The binding site on the SiaC family regulatory phosphoprotein domain-containing protein poses a mixed chemical problem. An antibody must cover exposed tyrosines and small polar side chains while accommodating both an acidic stretch and scattered basic residues. All structures here are computed rather than measured, and each effect on binding is a judgment drawn from how a predictive model rates the interface.

Target sequence: MEKIYIEPTRYTPEIYLDPDKGIISLKGKSYPENTFEFYEPIMKWIKEYSKNPKDTTTVNMEIVYFNSSTSKLFFNLLDILDEMRDKSKVIVNWIYDKENENAKEAGEDFVEDFPEMDIRLVEKDSLND

Starting antibody Fv: VH: QVQLQESGPGLVKPSETLSLTCTVSGFSLKYIIAHWVRQAPGKGLEWLGVIIGGEITFYNTPFTSRLTISVDTSKNQFSLKLSSVTAADTAVYYCARNRHTYIRHWGQGTLVTVSS VL: EIVLTQSPDFQSVTPKEKVTITCRASQSVDTFVHWYQQKPDQSPKLLIKHTSKLASGIPSRFSGSGSGTDFTLTINSLEAEDAATYYCQQSYGFPVTFGQGTKLEIK

Structure prediction before any mutation:
């Protein structure tokens, strides 16, 4: 499998997918005009990776803003990762700024919906910027 | 406690620009997702637009040529400007704030009448 | 441009009755429908988020269901204070849209 890197835009996150290190990283904003078109190659990659994952898979999600269609996409992504736990130790880091209550609440919703997953709510202190 | 309060003139002449301000307290403007919604007398709710973190705006299609939504972080305020108003723009205007993907907090609303 | 159509537009109801309000979307909005209550001369108030999740402080006589294109708000055992106008709203896509509203009055 190949690495994927997608540059961030004003409306879409930076994407880094590393099959050799077992890293899935999304960072930035997600308000794409066509959410499923933007995420299609990313979801295809994750599904293929999930067939033969690394012993540990680290997922880093640092999304400042996202629309409802991205929220559904993230639930679908987490479903794949939840099923993959029989083959890989999956750690999901939901990373948010201390002042970003919207992002914090979204992370709490994911923890509630995936109670068996290791989803870590990672608070960043803006003083360390 | 998150609070939103609309302010601005209650009367605007036709063809002029309607200008409203929403003052926010109890929440950081750095990450606010703020909407403007209006309600004509006796009518339903009409979404006007949203500003996301002072960077990204989306406007309802009928308003794209007339509407500007902006953020002034130094004043803890969001603004609405609607140009070339007519009597059809007479409404109660609400500012509102998202929590996650739904609107959680609404301002009290301010009536704007477009009349000569 | 997702159109939400509510039914009925108006209903006169007796206290303690079960009330059902429907919201139909012109295309699938998954579960991203929210319900608001608006009493006369007041701001809208969130009742239900994400189809079926009660907002904080909302009485359990309110419930929601549905998915895709068809959604329902139910008030079990109506109380006099529930006389209001009810709106559905979708957050699936931009522009954000509201249903036209359903006005409930007490007989």
């Amino acid at each position: 499998m190949e690495k994927i890197y997608i540059e961030p835009t004003r409306y879409t996150p930076e994407i880094y997918l590393d099959p050799d290190k077992g890293i899935i990283s999304l960072k930035g904003k997600s308000y794409p005009e066509n959410t499923f078109e933007f995420y299609e190659p990313i979801m295809k990659w994750i599904k293929e990776y999930s067939k033969n994952p690394k012993d540990t898979t680290t997922v880093n999600m640092e999304i400042v803003y996202f629309n409802s269609s991205t929220s559904k996409l993230f639930f679908n992504l987490l479903d794949i990762l939840d099923e993959m736990r029989d083959k890989s130790k999956v750690i999901v880091n939901w990373i948010y700024d201390k002042e970003n209550e919207n992002a914090k609440e979204a992370g709490e919703d994911f923890v509630e919906d995936f109670p068996e997953m290791d989803i870590r709510l990672v608070e960043k202190d803006s003083l360390n910027d | 406690q998150v609070q939103l309060q609309e302010s601005g003139p209650g009367l605007v002449k036709p063809s002029e620009t309607l200008s409203l301000t929403c003052t926010v307290s109890g929440f950081s403007l750095k990450y606010i997702i703020a909407h403007w919604v209006r309600q004509a007398p006796g009518k339903g709710l009409e979404w006007l637009g949203v500003i996301i973190g002072g960077e990204i705006t989306f406007y309802n299609t009928p308003f794209t040529s007339r509407l500007t939504i902006s953020v002034d972080t130094s004043k803890n305020q969001f603004s609405l400007k609607l140009s070339s108003v007519t009597a059809a723009d007479t409404a109660v205007y609400y500012c509102a704030r998202n929590r996650h993907t739904y609107i959680r907090h609404w301002g009290q609303g301010t009536l704007v009448t477009v009349s000569s | 441009e997702i159109v939400l159509t509510q039914s009925p537009d108006f209903q006169s109801v007796t206290p303690k009755e079960k009330v059902t309000i429907t919201c139909r979307a012109s295309q699938s909005v998954d579960t991203f429908v929210h319900w608001y209550q608006q009493k006369p001369d007041q701001s809208p108030k969130l009742l239900i988020k994400h189809t079926s999740k009660l907002a904080s402080g909302i009485p359990s006589r309110f419930s929601g269901s549905g998915s895709g294109t068809d959604f329902t708000l139910t008030i079990n055992s109506l109380e006099a204070e529930d006389a209001a106008t009810y709106y559905c709203q979708q957050s699936y896509g931009f522009p954000v849209t509201f249903g036209q509203g359903t006005k409930l009055e007490i007989k």

Numbering is sequential along each chain, without an antibody scheme. Binder residues are marked HC (heavy chain) or LC (light chain), and unmarked residues belong to the target.

## Mutant 1

HC F58W, LC F32L and LC K53E together are predicted to be tolerated, leaving the starting design as the running best. HC W58 keeps Y11 but trades target Y31 for E33, while LC L32 keeps S68 and K72 and trades S71 for S69. LC E53 gives up only a marginal contact with D113. Exchanging one set of packing partners for a similar set may explain the even result.

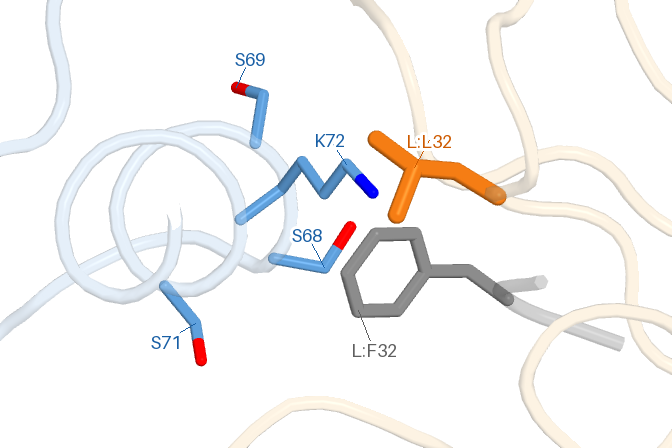
LC F32L beside target S68, S69, S71 and K72, with the old side chain gray, the new one orange and target residues blue. Throughout, dashed lines are the polar contacts of just the one model drawn; a bond that most other predictions lack is treated as absent in the text.

## Mutant 2

Combining HC I56L, LC D30T and LC S91G is predicted to destabilize the complex. In the running best, HC I56 rests against R10 and Y11, LC D30 forms a salt bridge with K72, and LC S91 hydrogen-bonds to S68. Losing the carboxylate and the serine hydroxyl could both matter, but the mutant cannot be placed reliably on the target.

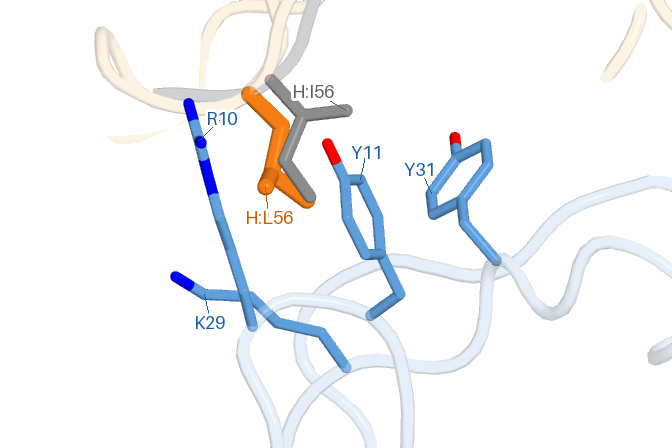
HC I56L with target R10, Y11, K29 and Y31.

## Mutant 3

HC Y31V, I56V and F58H are jointly predicted to be severely damaging. HC Y31 in CDR-H1 ordinarily lies against V64, Y65, D97, E99 and N100 and hydrogen-bonds to D97, while HC I56 and HC F58 share Y11. No dependable binding geometry emerges. Each replacement is smaller, which suggests lost packing across both loops.

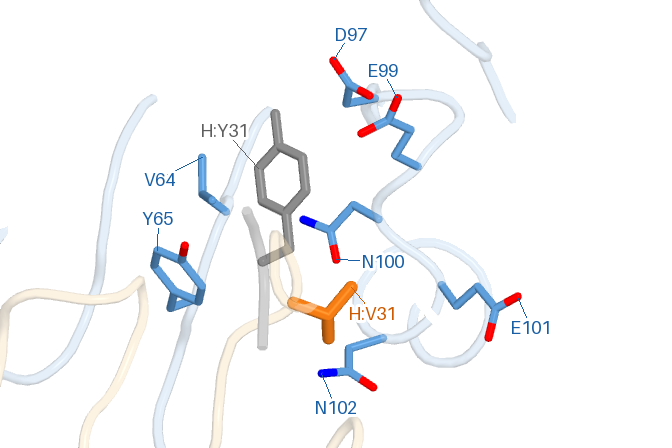
HC Y31V, laid onto the earlier design's pose, with target V64, Y65, D97 and E99 through N102.

## Mutant 4

On its own, HC Y31R is predicted to destabilize the complex strongly. Arginine might seem suited to D97 and E99, yet the bound arrangement becomes uncertain. The likely inference is that complementary charge cannot replace the flat ring against V64 and Y65.

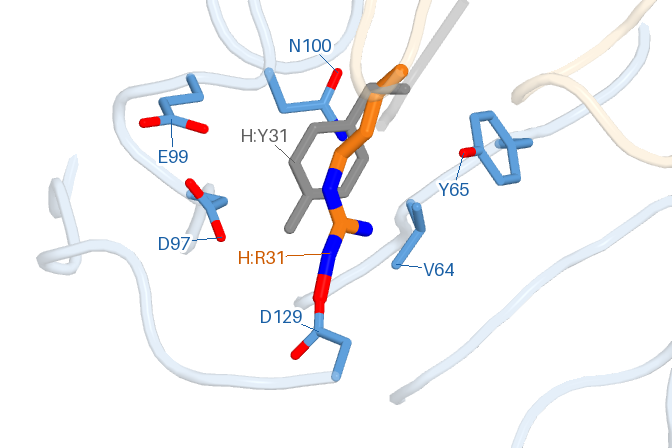
HC Y31R among target V64, Y65, D97, E99, N100 and D129.

## Mutant 5

LC S91K is predicted to be tolerated and is not retained. The backbone hydrogen bond to S68 survives, while the side-chain bond disappears. Elsewhere, HC R97 gains a salt bridge with E105, LC F32 gains contact with S69, and HC F58 loses target Y31. The serine hydroxyl appears dispensable here.

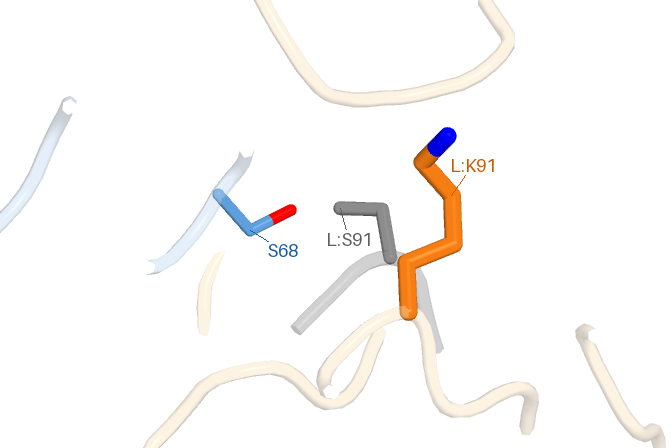
LC S91K next to target S68.

## Mutant 6

For HC Y31K, HC R97N and LC S91D, the prediction is a large destabilization, with no trustworthy bound structure. The mutations remove the CDR-H1 tyrosine, replace the arginine that engages E101 and N102, and put an acid near S68. Given mutant 4, losing the tyrosine could suffice, although the contributions are not separable.

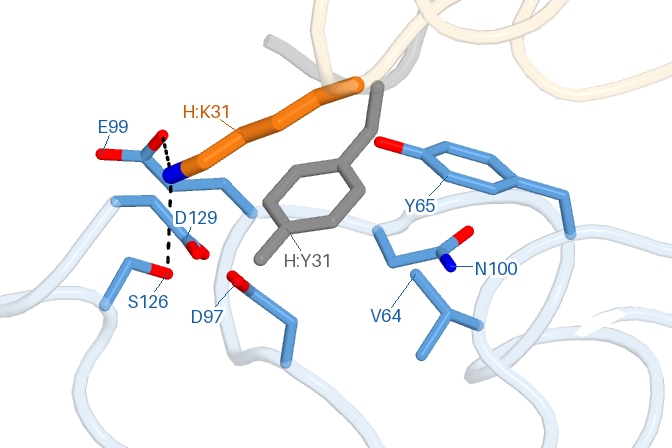
HC Y31K with target V64, Y65, D97, E99, N100, S126 and D129.

## Mutant 7

The set HC F27D, G53F and F58P is predicted to be highly damaging. Beforehand, HC F27 contacts E101, HC G53 grazes Y65, and HC F58 covers target Y11 and Y31. The new contacts are unresolved. Repulsion from E101, crowding where glycine sat, and backbone distortion by proline are all plausible causes.

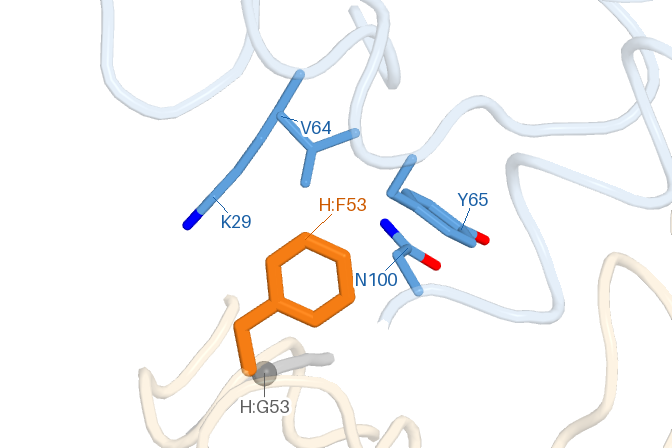
HC G53F with target K29, V64, Y65 and N100.

## Mutant 8

HC E55D is predicted to be neutral, so the running best stands. The shorter acid in CDR-H2 keeps both the backbone hydrogen bond to R10 and the salt bridge with K29, suggesting some latitude in side-chain length.

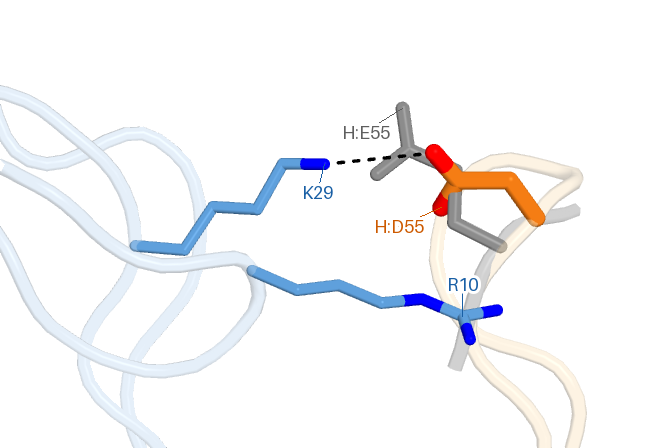
HC E55D beside target R10 and K29.

## Mutant 9

HC T101L is predicted to stabilize the complex substantially and becomes the running best. Threonine at this CDR-H3 position contacts S68, whereas leucine reaches N67 as well. Neighboring HC Y102 gains packing against E105, although hydrogen bonds from HC R97 to N102 and from the LC S91 side chain to S68 are lost. The larger nonpolar side chain probably fits this surface more closely, despite its polar neighbors.

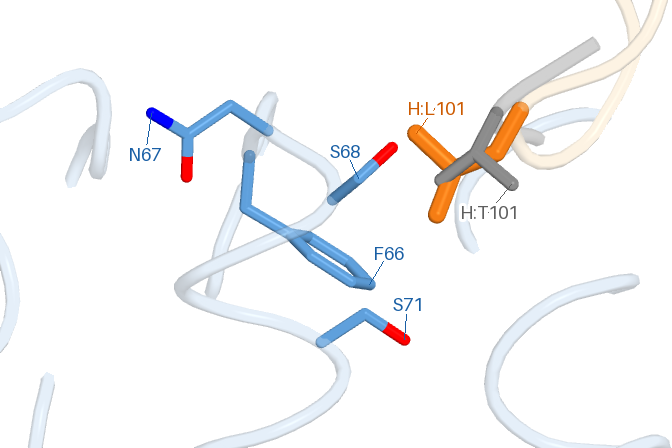
HC T101L with target F66, N67, S68 and S71.

## Mutant 10

Adding HC N98Q, HC H100K and LC S91N is predicted to be advantageous, and all three are carried forward. HC H100 contacts F66, E105 and A106 and hydrogen-bonds to D109. The lysine keeps E105, forms a salt bridge with D109 and adds a backbone hydrogen bond to N102. LC N91 restores a side-chain bond to S68, while HC Q98, like its predecessor, only brushes N102. A full positive charge should suit the acidic helix, but no single mutation can be credited.

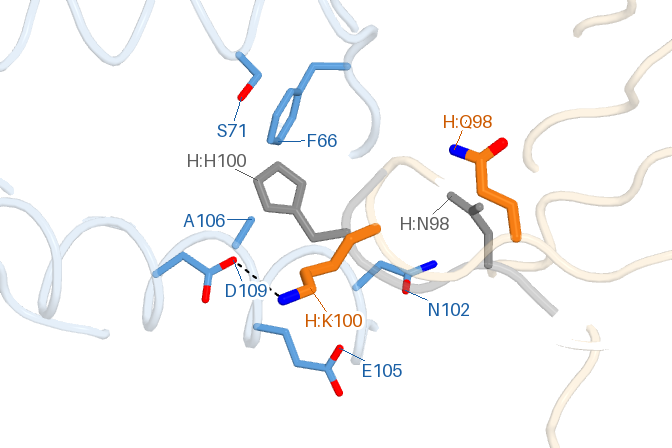
HC H100K and HC N98Q with target F66, S71, N102, E105, A106 and D109.

## Mutant 11

HC R99Q, LC Y92L and LC V96F are together predicted to stabilize the complex, giving a new running best. HC Q99 replaces a salt bridge to E105 and a hydrogen bond to N102 with a hydrogen bond to E105, and HC Q98 gains a backbone bond to N102. LC L92 only skims S68 and S69, where tyrosine lay against S69. LC position 96 has no persistent target contact before or after. These contacts do not readily explain the gain.

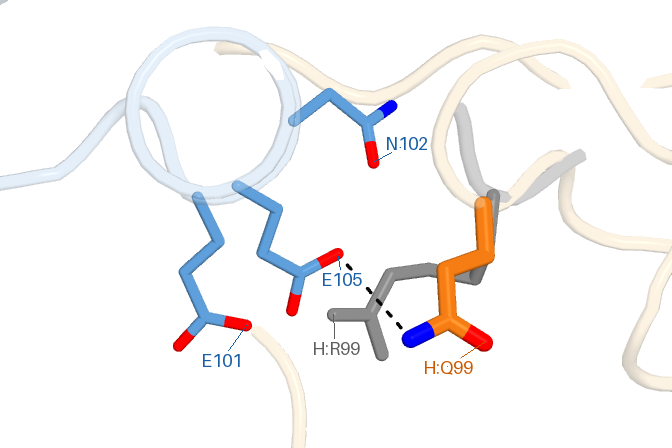
HC R99Q with target E101, N102 and E105.

## Mutant 12

With HC I52L, LC F32R and LC N91I, the complex is predicted to be greatly destabilized. HC L52 still contacts target Y31 and Y65. LC R32, however, exchanges packing against S68 and K72 for a hydrogen bond to S68, and LC I91 loses the asparagine's bonds to that serine. The damage plausibly centers on the light chain, where arginine also brings like charge near K72.

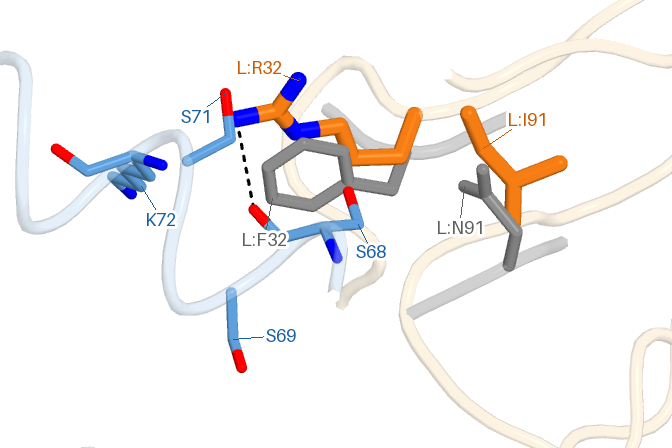
LC F32R and LC N91I with target S68, S69, S71 and K72.

## Mutant 13

HC F27M, S28G and E55D are predicted to be tolerated as a group and are not kept. HC M27 loses E101, and HC G28 loses a faint contact with E99. HC D55 keeps its backbone bond to R10 and shifts its salt bridge from K29 to R10, while HC R97 regains a hydrogen bond to N102. The lost contacts seem minor or compensated.

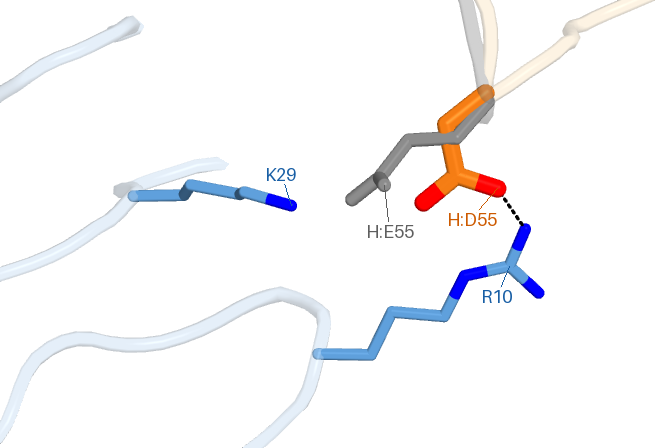
HC E55D with target R10 and K29.

## Mutant 14

HC K100R is predicted to leave stability essentially unchanged, so lysine stays. Arginine preserves the interactions with N102 and D109, adding a salt bridge to E105 and packing against D109, while LC F32 loses contact with K72. Either cation appears to satisfy this acidic patch.

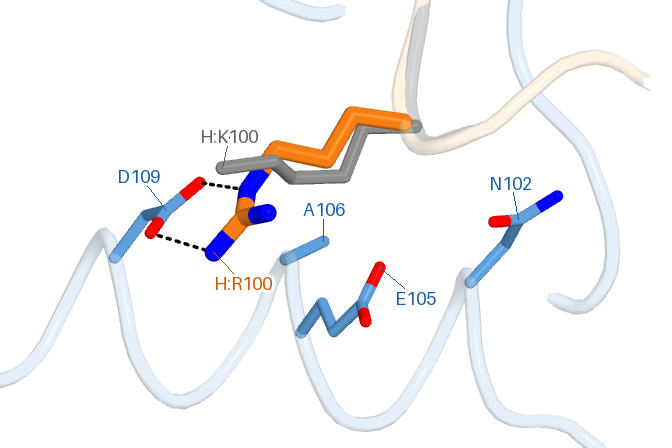
HC K100R with target N102, E105, A106 and D109.

## Final design and target preferences

The overall best is mutant 11, predicted to form a far more stable complex than the starting design. It carries HC N98Q, R99Q, H100K and T101L, with LC S91N, Y92L and V96F.

Final sequence: VH: QVQLQESGPGLVKPSETLSLTCTVSGFSLKYIIAHWVRQAPGKGLEWLGVIIGGEITFYNTPFTSRLTISVDTSKNQFSLKLSSVTAADTAVYYCARQQKLYIRHWGQGTLVTVSS VL: EIVLTQSPDFQSVTPKEKVTITCRASQSVDTFVHWYQQKPDQSPKLLIKHTSKLASGIPSRFSGSGSGTDFTLTINSLEAEDAATYYCQQNLGFPFTFGQGTKLEIK

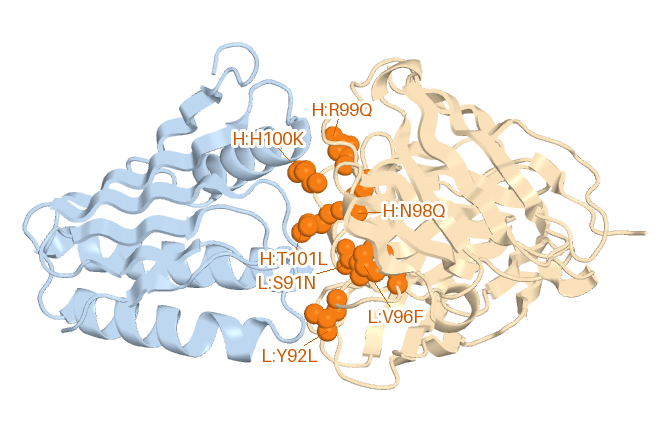
The whole final complex, with the target pale blue, the binder pale orange and side chains that differ from the start as orange spheres.

The predictions most clearly favor tyrosine at HC 31, against V64 and Y65, and leucine at HC 101, against S68, each supported by a single mutation. With less certain individual weight, they favor lysine or arginine at HC 100 facing D109, and glutamines at HC 98 and 99 along N102 and E105. The preferred design also keeps hydrophobic side chains at HC 33, 52, 56 and 58 over the target's tyrosines, acids at HC 55 and LC 30 opposite K29 and K72, a nonpolar LC 32, and hydrogen bonding from LC 91 to S68.

The predictions disfavor replacing HC Y31, even with a cation. Combined mutations further suggest avoiding an acid at HC 27, bulk at HC 53, proline at HC 58, arginine at LC 32 and isoleucine at LC 91, although none of these is tested alone.